Designing an antibody Fv against a ribbon-helix-helix protein

A binder for this site has to cover hydrophobic side chains while also satisfying the amides, acids and bases among them, since a polar group is costly to bury without a partner. The surface is mostly helical and belongs to a ribbon-helix-helix domain-containing protein from Alphaproteobacteria.

Target sequence: MEKTDLICKNIRIGTHRTSMRLENEIWSALEEIAHREHCKMNAICDLVNHNRPRELSLTAAVRLFIITYFRKAATEEGHFRAGHGKLATLLNTPSNPLPATTHPEISMQDGPRAE

Starting Fv: VH: QVQLVQSGAEVKKPGSSVKVSCKTSGGSFKHYFINWVRQAPGQGPEWMGRVLPILDKINYAQKFQGRITITADKSTSTAYMELSSLTSEDTAIYYCAREANFFRGFELAYWGQGTLVTVSS VL: QSVLTQPPSASGTPGQRVTISCSGSSSKIRIDGVNWYQHLPGTAPKLLMSSNNNRPSGVPARFSGSKSGTSASLAISGLRSEDEADYYCASYDYSTNEGVFGGGTKLTVL

All structures and binding effects described here come from computational prediction rather than laboratory measurement. Numbering runs sequentially along each chain and follows no antibody scheme. Binder residues are marked VH or VL, and unmarked residues are the target's. Each round is compared with the parent, the best design so far.

At the start, VH H31 and VH Y32 in CDR-H1 hydrogen-bond with the helix bearing D46, H50 and N51. CDR-H2 lays aliphatic side chains over C39, A43 and L47, and CDR-H3 sets phenylalanines against N51 and F65. VL R30 and VL Y94 meet R71 and K72, respectively.

Following VH F103G in round 1, the complex is predicted to show impaired binding. The phenylalanine lies against N51, R52, A61, L64 and F65, whereas the glycine variant cannot be placed reliably on the target. Lost nonpolar contact and a more flexible CDR-H3 are both plausible causes.

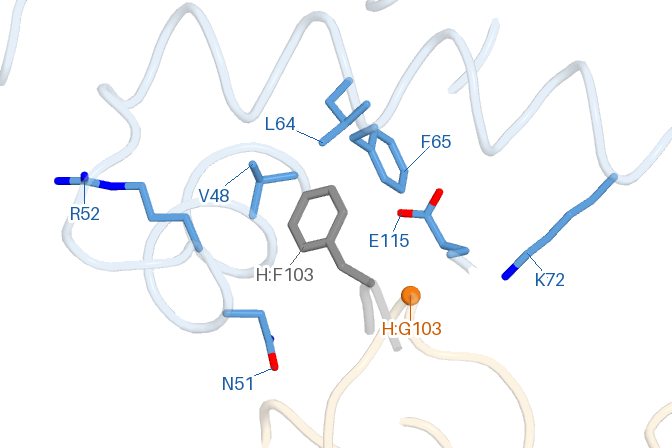
VH F103G near N51, R52, L64 and F65, with the old side chain gray, the new residue orange and target residues blue. These views use one predicted model apiece and draw its polar contacts as dashes; some don't hold up in repeat predictions, and the text doesn't count them.

Round 2 combines VH F102I, VH G105P and VH F106M, and the computed verdict is that they destabilize binding. The isoleucine keeps the old contacts with N51 and F65, the proline only grazes K72, and VH position 106 still has no lasting partner. As the binder shifts, VH F103 trades L64 for T68 and K72, and VH I54 leaves D46. No single mutation can be blamed.

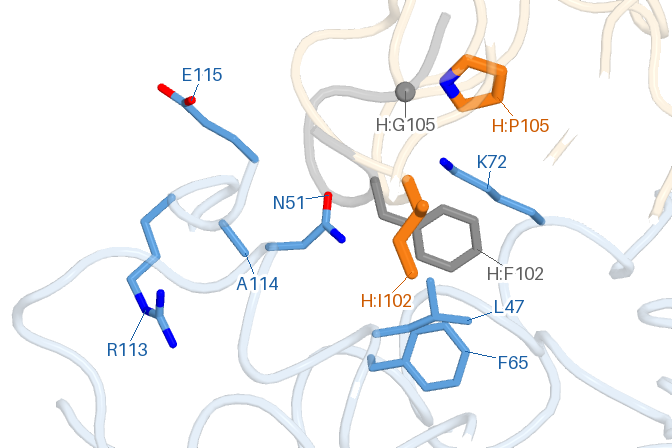
VH F102I and VH G105P with L47, N51, F65 and K72.

In round 3, there is reason to expect that VH K57N makes binding neither stronger nor weaker. This CDR-H2 position exchanges a salt bridge to E37 for a hydrogen bond. Gains elsewhere, including a salt bridge from VH K30 to D46, may compensate. The parent keeps its lysine.

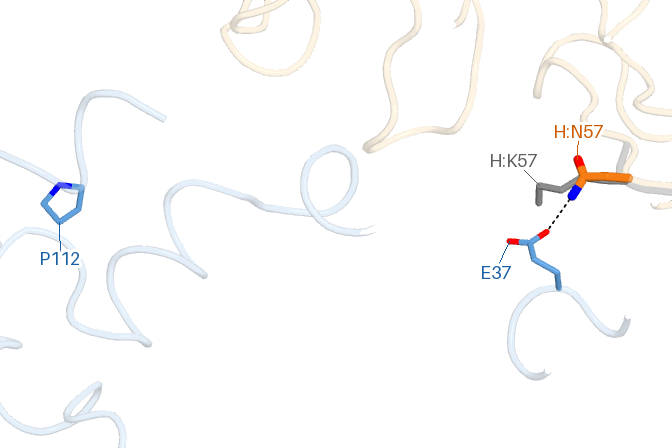
VH K57N with E37 and P112.

VL T96S, in round 4, is expected to leave the strength of the complex about unchanged. Neither side chain makes a persistent target contact from this CDR-L3 position, so removing a methyl group probably matters little. The mutation is not kept.

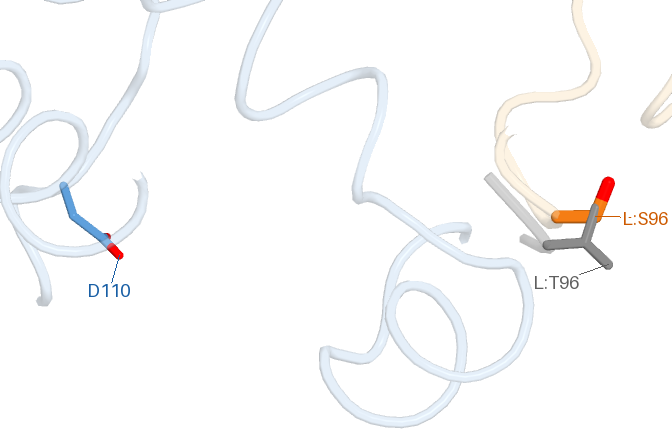
VL T96S with D110.

Assuming the binder acquires VH F103Y, VL Y94W and VL N97D in round 5, the modelled complex will be less stable. The tyrosine retains the phenylalanine's contacts and adds a hydrogen bond to the A61 backbone. VL W94 still rests on K72, and VL position 97 remains unengaged. These contacts do not explain the loss, and an added hydrogen bond evidently guarantees nothing.

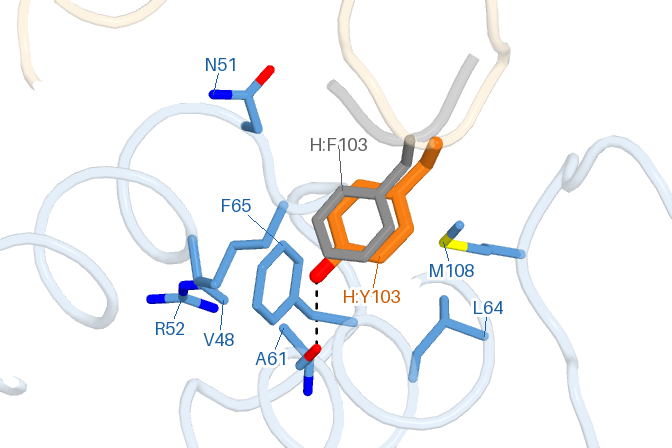
VH F103Y among N51, R52, A61, L64 and F65.

Following VH N101P in round 6, predicted binding is essentially unchanged. Proline sits against N51 as the asparagine does, suggesting that CDR-H3 tolerates a constrained backbone here. The starting design remains the parent.

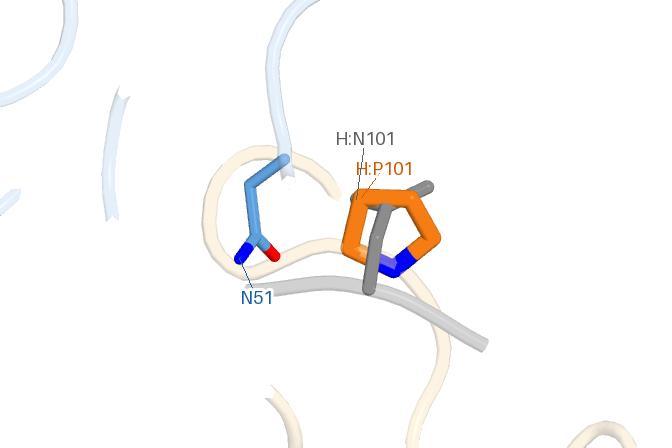
VH N101P beside N51.

Round 7 tests VH F103L, and the predicted verdict is that it stabilizes binding. Leucine holds on to N51, R52 and F65 but gives up A61 and L64. In the adjusted pose, VH Y32 hydrogen-bonds to the H50 side chain and VH N101 to the N51 backbone. The benefit may lie in keeping a hydrophobic anchor while other residues settle into better polar contacts. This variant becomes the parent.

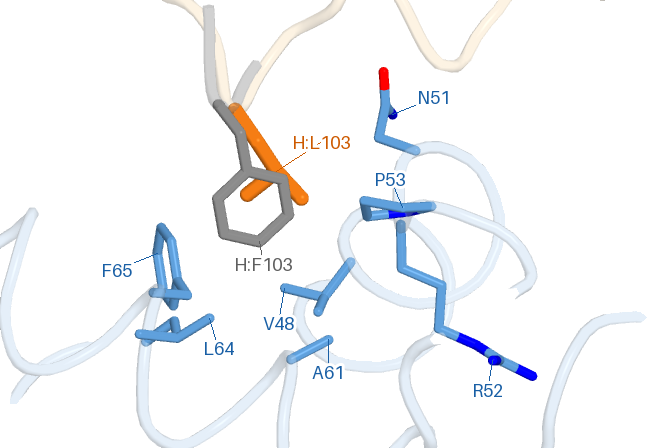
VH F103L among N51, R52, A61, L64 and F65.

In round 8, there is reason to expect that VH N101L makes binding weaker. Leucine reaches L47 and bonds to N51 through its own backbone, but it lacks the side-chain amide that bonds to the N51 backbone. VH Y32 also loses its hydrogen bond to H50. Since proline is tolerated in the earlier parent, leucine's bulk and the resulting shift may matter more than the missing amide.

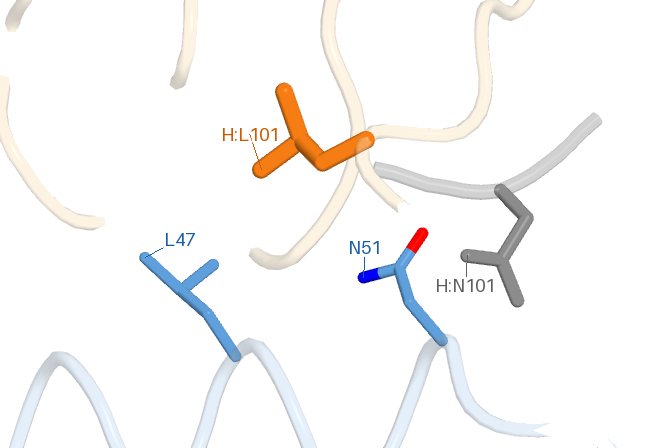
VH N101L with L47 and N51, the old binder superimposed on the new pose.

VH F102I, tried alone in round 9, is expected to weaken the complex. Like phenylalanine, isoleucine contacts L47, N51 and F65 and bonds to N51 through its backbone. The cost may be indirect: the binder moves, VH S28 and VH Y32 stop resting against H50, and the tyrosine's hydrogen bond switches to the H50 backbone.

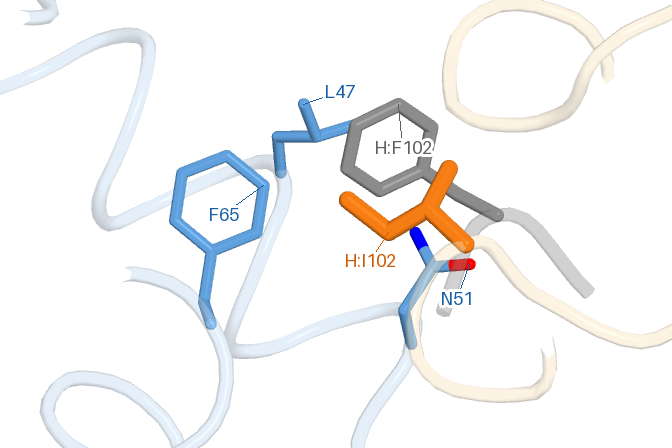
VH F102I with L47, N51 and F65.

If the binder acquires VH G105H in round 10, the complex is predicted to be far less stable. Glycine brushes K72, while histidine finds no steady partner, and VH Y32 loses its hydrogen bond to H50. A bulky ring may disturb CDR-H3 without offering anything in return, though the contacts hardly account for so large a drop.

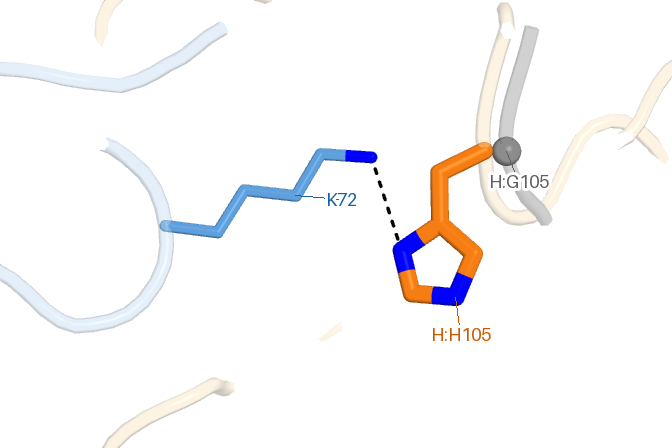
VH G105H with K72.

Following VH S28Y in round 11, the modelled complex shows greatly impaired binding. This CDR-H1 position keeps its contact with H50 and now also reaches R113, while VH I54 slips off D46. Accommodating the larger ring may push the binder into a poorer position.

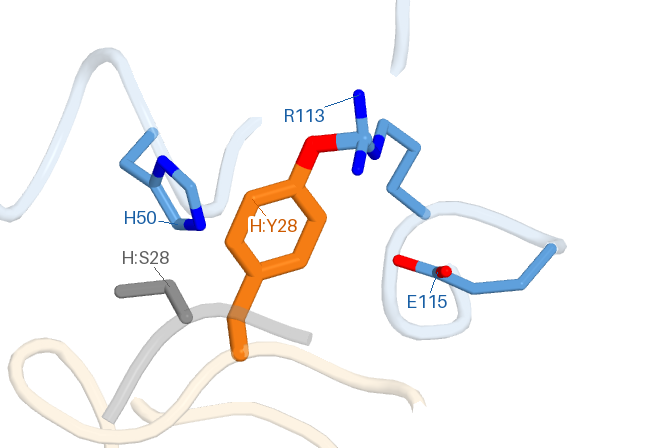
VH S28Y with H50, R113 and E115, the old binder superimposed on the new pose.

Round 12 brings VH Y32F, VH K57Y and VH F102Q, which together are computed to be strongly destabilizing. No dependable binding arrangement emerges. The mutations remove the hydroxyl that bonds to H50, the charge that pairs with E37, and the ring that covers L47 and F65. Any of these could contribute, and their effects cannot be separated.

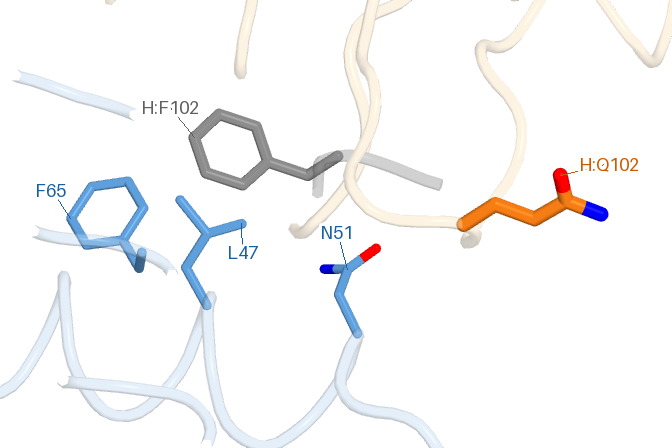
VH F102Q with L47, N51 and F65, the variant superimposed on the parent's pose.

In round 13, there is reason to expect that VL I29L makes binding stronger. Neither isomer holds a contact with the target, but their neighbours change partners. VL K28 gains a hydrogen bond to the A74 backbone and VL D32 a salt bridge to K72, while VL R30 releases R71. Moving the side chain's branch point may reshape CDR-L1. The mutation joins VH F103L in the parent.

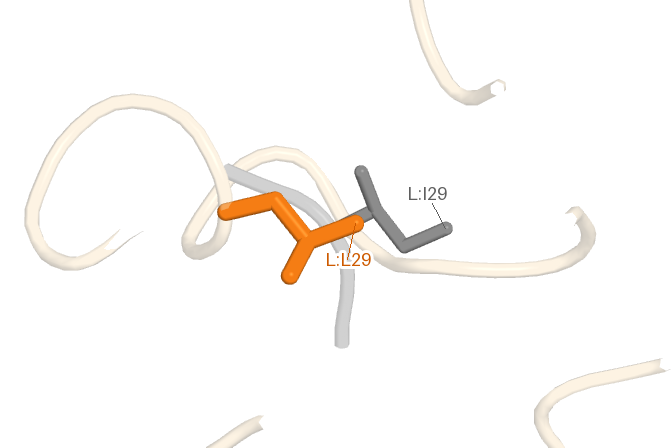
VL I29L, the old binder superimposed on the new pose, with no target residue near enough to draw.

In round 14, VH F102I, VH L103W and VH G105D together are expected to strengthen the complex. Isoleucine adds V48 to the phenylalanine's contacts. Tryptophan keeps N51 and F65, exchanges R52 for P53 and L64, and bonds to K72 through its backbone. Its indole NH also donates a hydrogen bond to the N51 backbone, which leucine's side chain cannot do. Aspartate turns a glancing contact with K72 into a salt bridge.

Some of this replaces existing interactions, as VH N101 lets go of N51 and VL D32 of K72. All three mutations are kept, and none can take individual credit. VH F102I is unfavorable alone in an earlier parent, so it either benefits from its new neighbours or is outweighed by them.

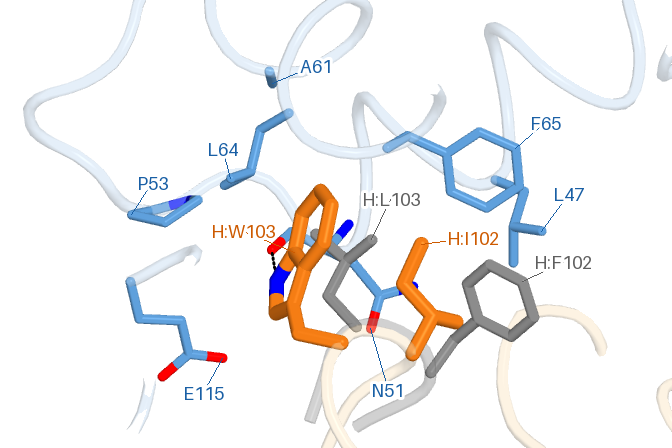
VH L103W and VH F102I among L47, N51, P53, L64 and F65.

The round 14 design is the best overall and is predicted to bind far better than the start. It differs from the starting Fv by VH F102I, VH F103W, VH G105D and VL I29L.

Final Fv: VH: QVQLVQSGAEVKKPGSSVKVSCKTSGGSFKHYFINWVRQAPGQGPEWMGRVLPILDKINYAQKFQGRITITADKSTSTAYMELSSLTSEDTAIYYCAREANIWRDFELAYWGQGTLVTVSS VL: QSVLTQPPSASGTPGQRVTISCSGSSSKLRIDGVNWYQHLPGTAPKLLMSSNNNRPSGVPARFSGSKSGTSASLAISGLRSEDEADYYCASYDYSTNEGVFGGGTKLTVL

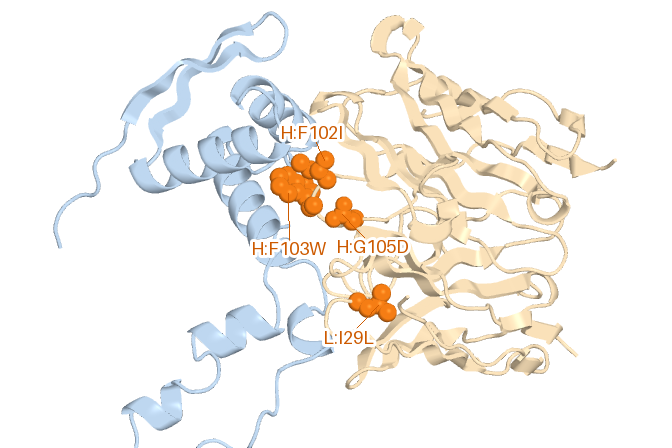
The whole final complex, with the target pale blue, the binder pale orange and side chains that differ from the start as orange spheres.

The predictions favor hydrophobic side chains at VH positions 102 and 103, covering the patch around L47 and F65, with hydrogen bonds to nearby N51. At VH position 103, leucine improves on phenylalanine, and tryptophan does well alongside VH I102 and an acidic VH D105 facing K72. Around this core, the favored design keeps a small VH S28 and hydrogen-bonding VH H31 and VH Y32 near H50, plus aliphatic VH L52, VH I54 and VH L55 over L47. VH K30 pairs with D46, and E37 accepts either lysine or asparagine at VH position 57. VL K28 and VL Y94 meet A74 and K72, while VL L29 appears to help indirectly.

The predictions disfavor glycine at VH position 103, isoleucine introduced alone at VH position 102, and the bulkier replacements VH S28Y, VH N101L and VH G105H. On this surface, a new contact has to be weighed against what the rest of the interface gives up to make it.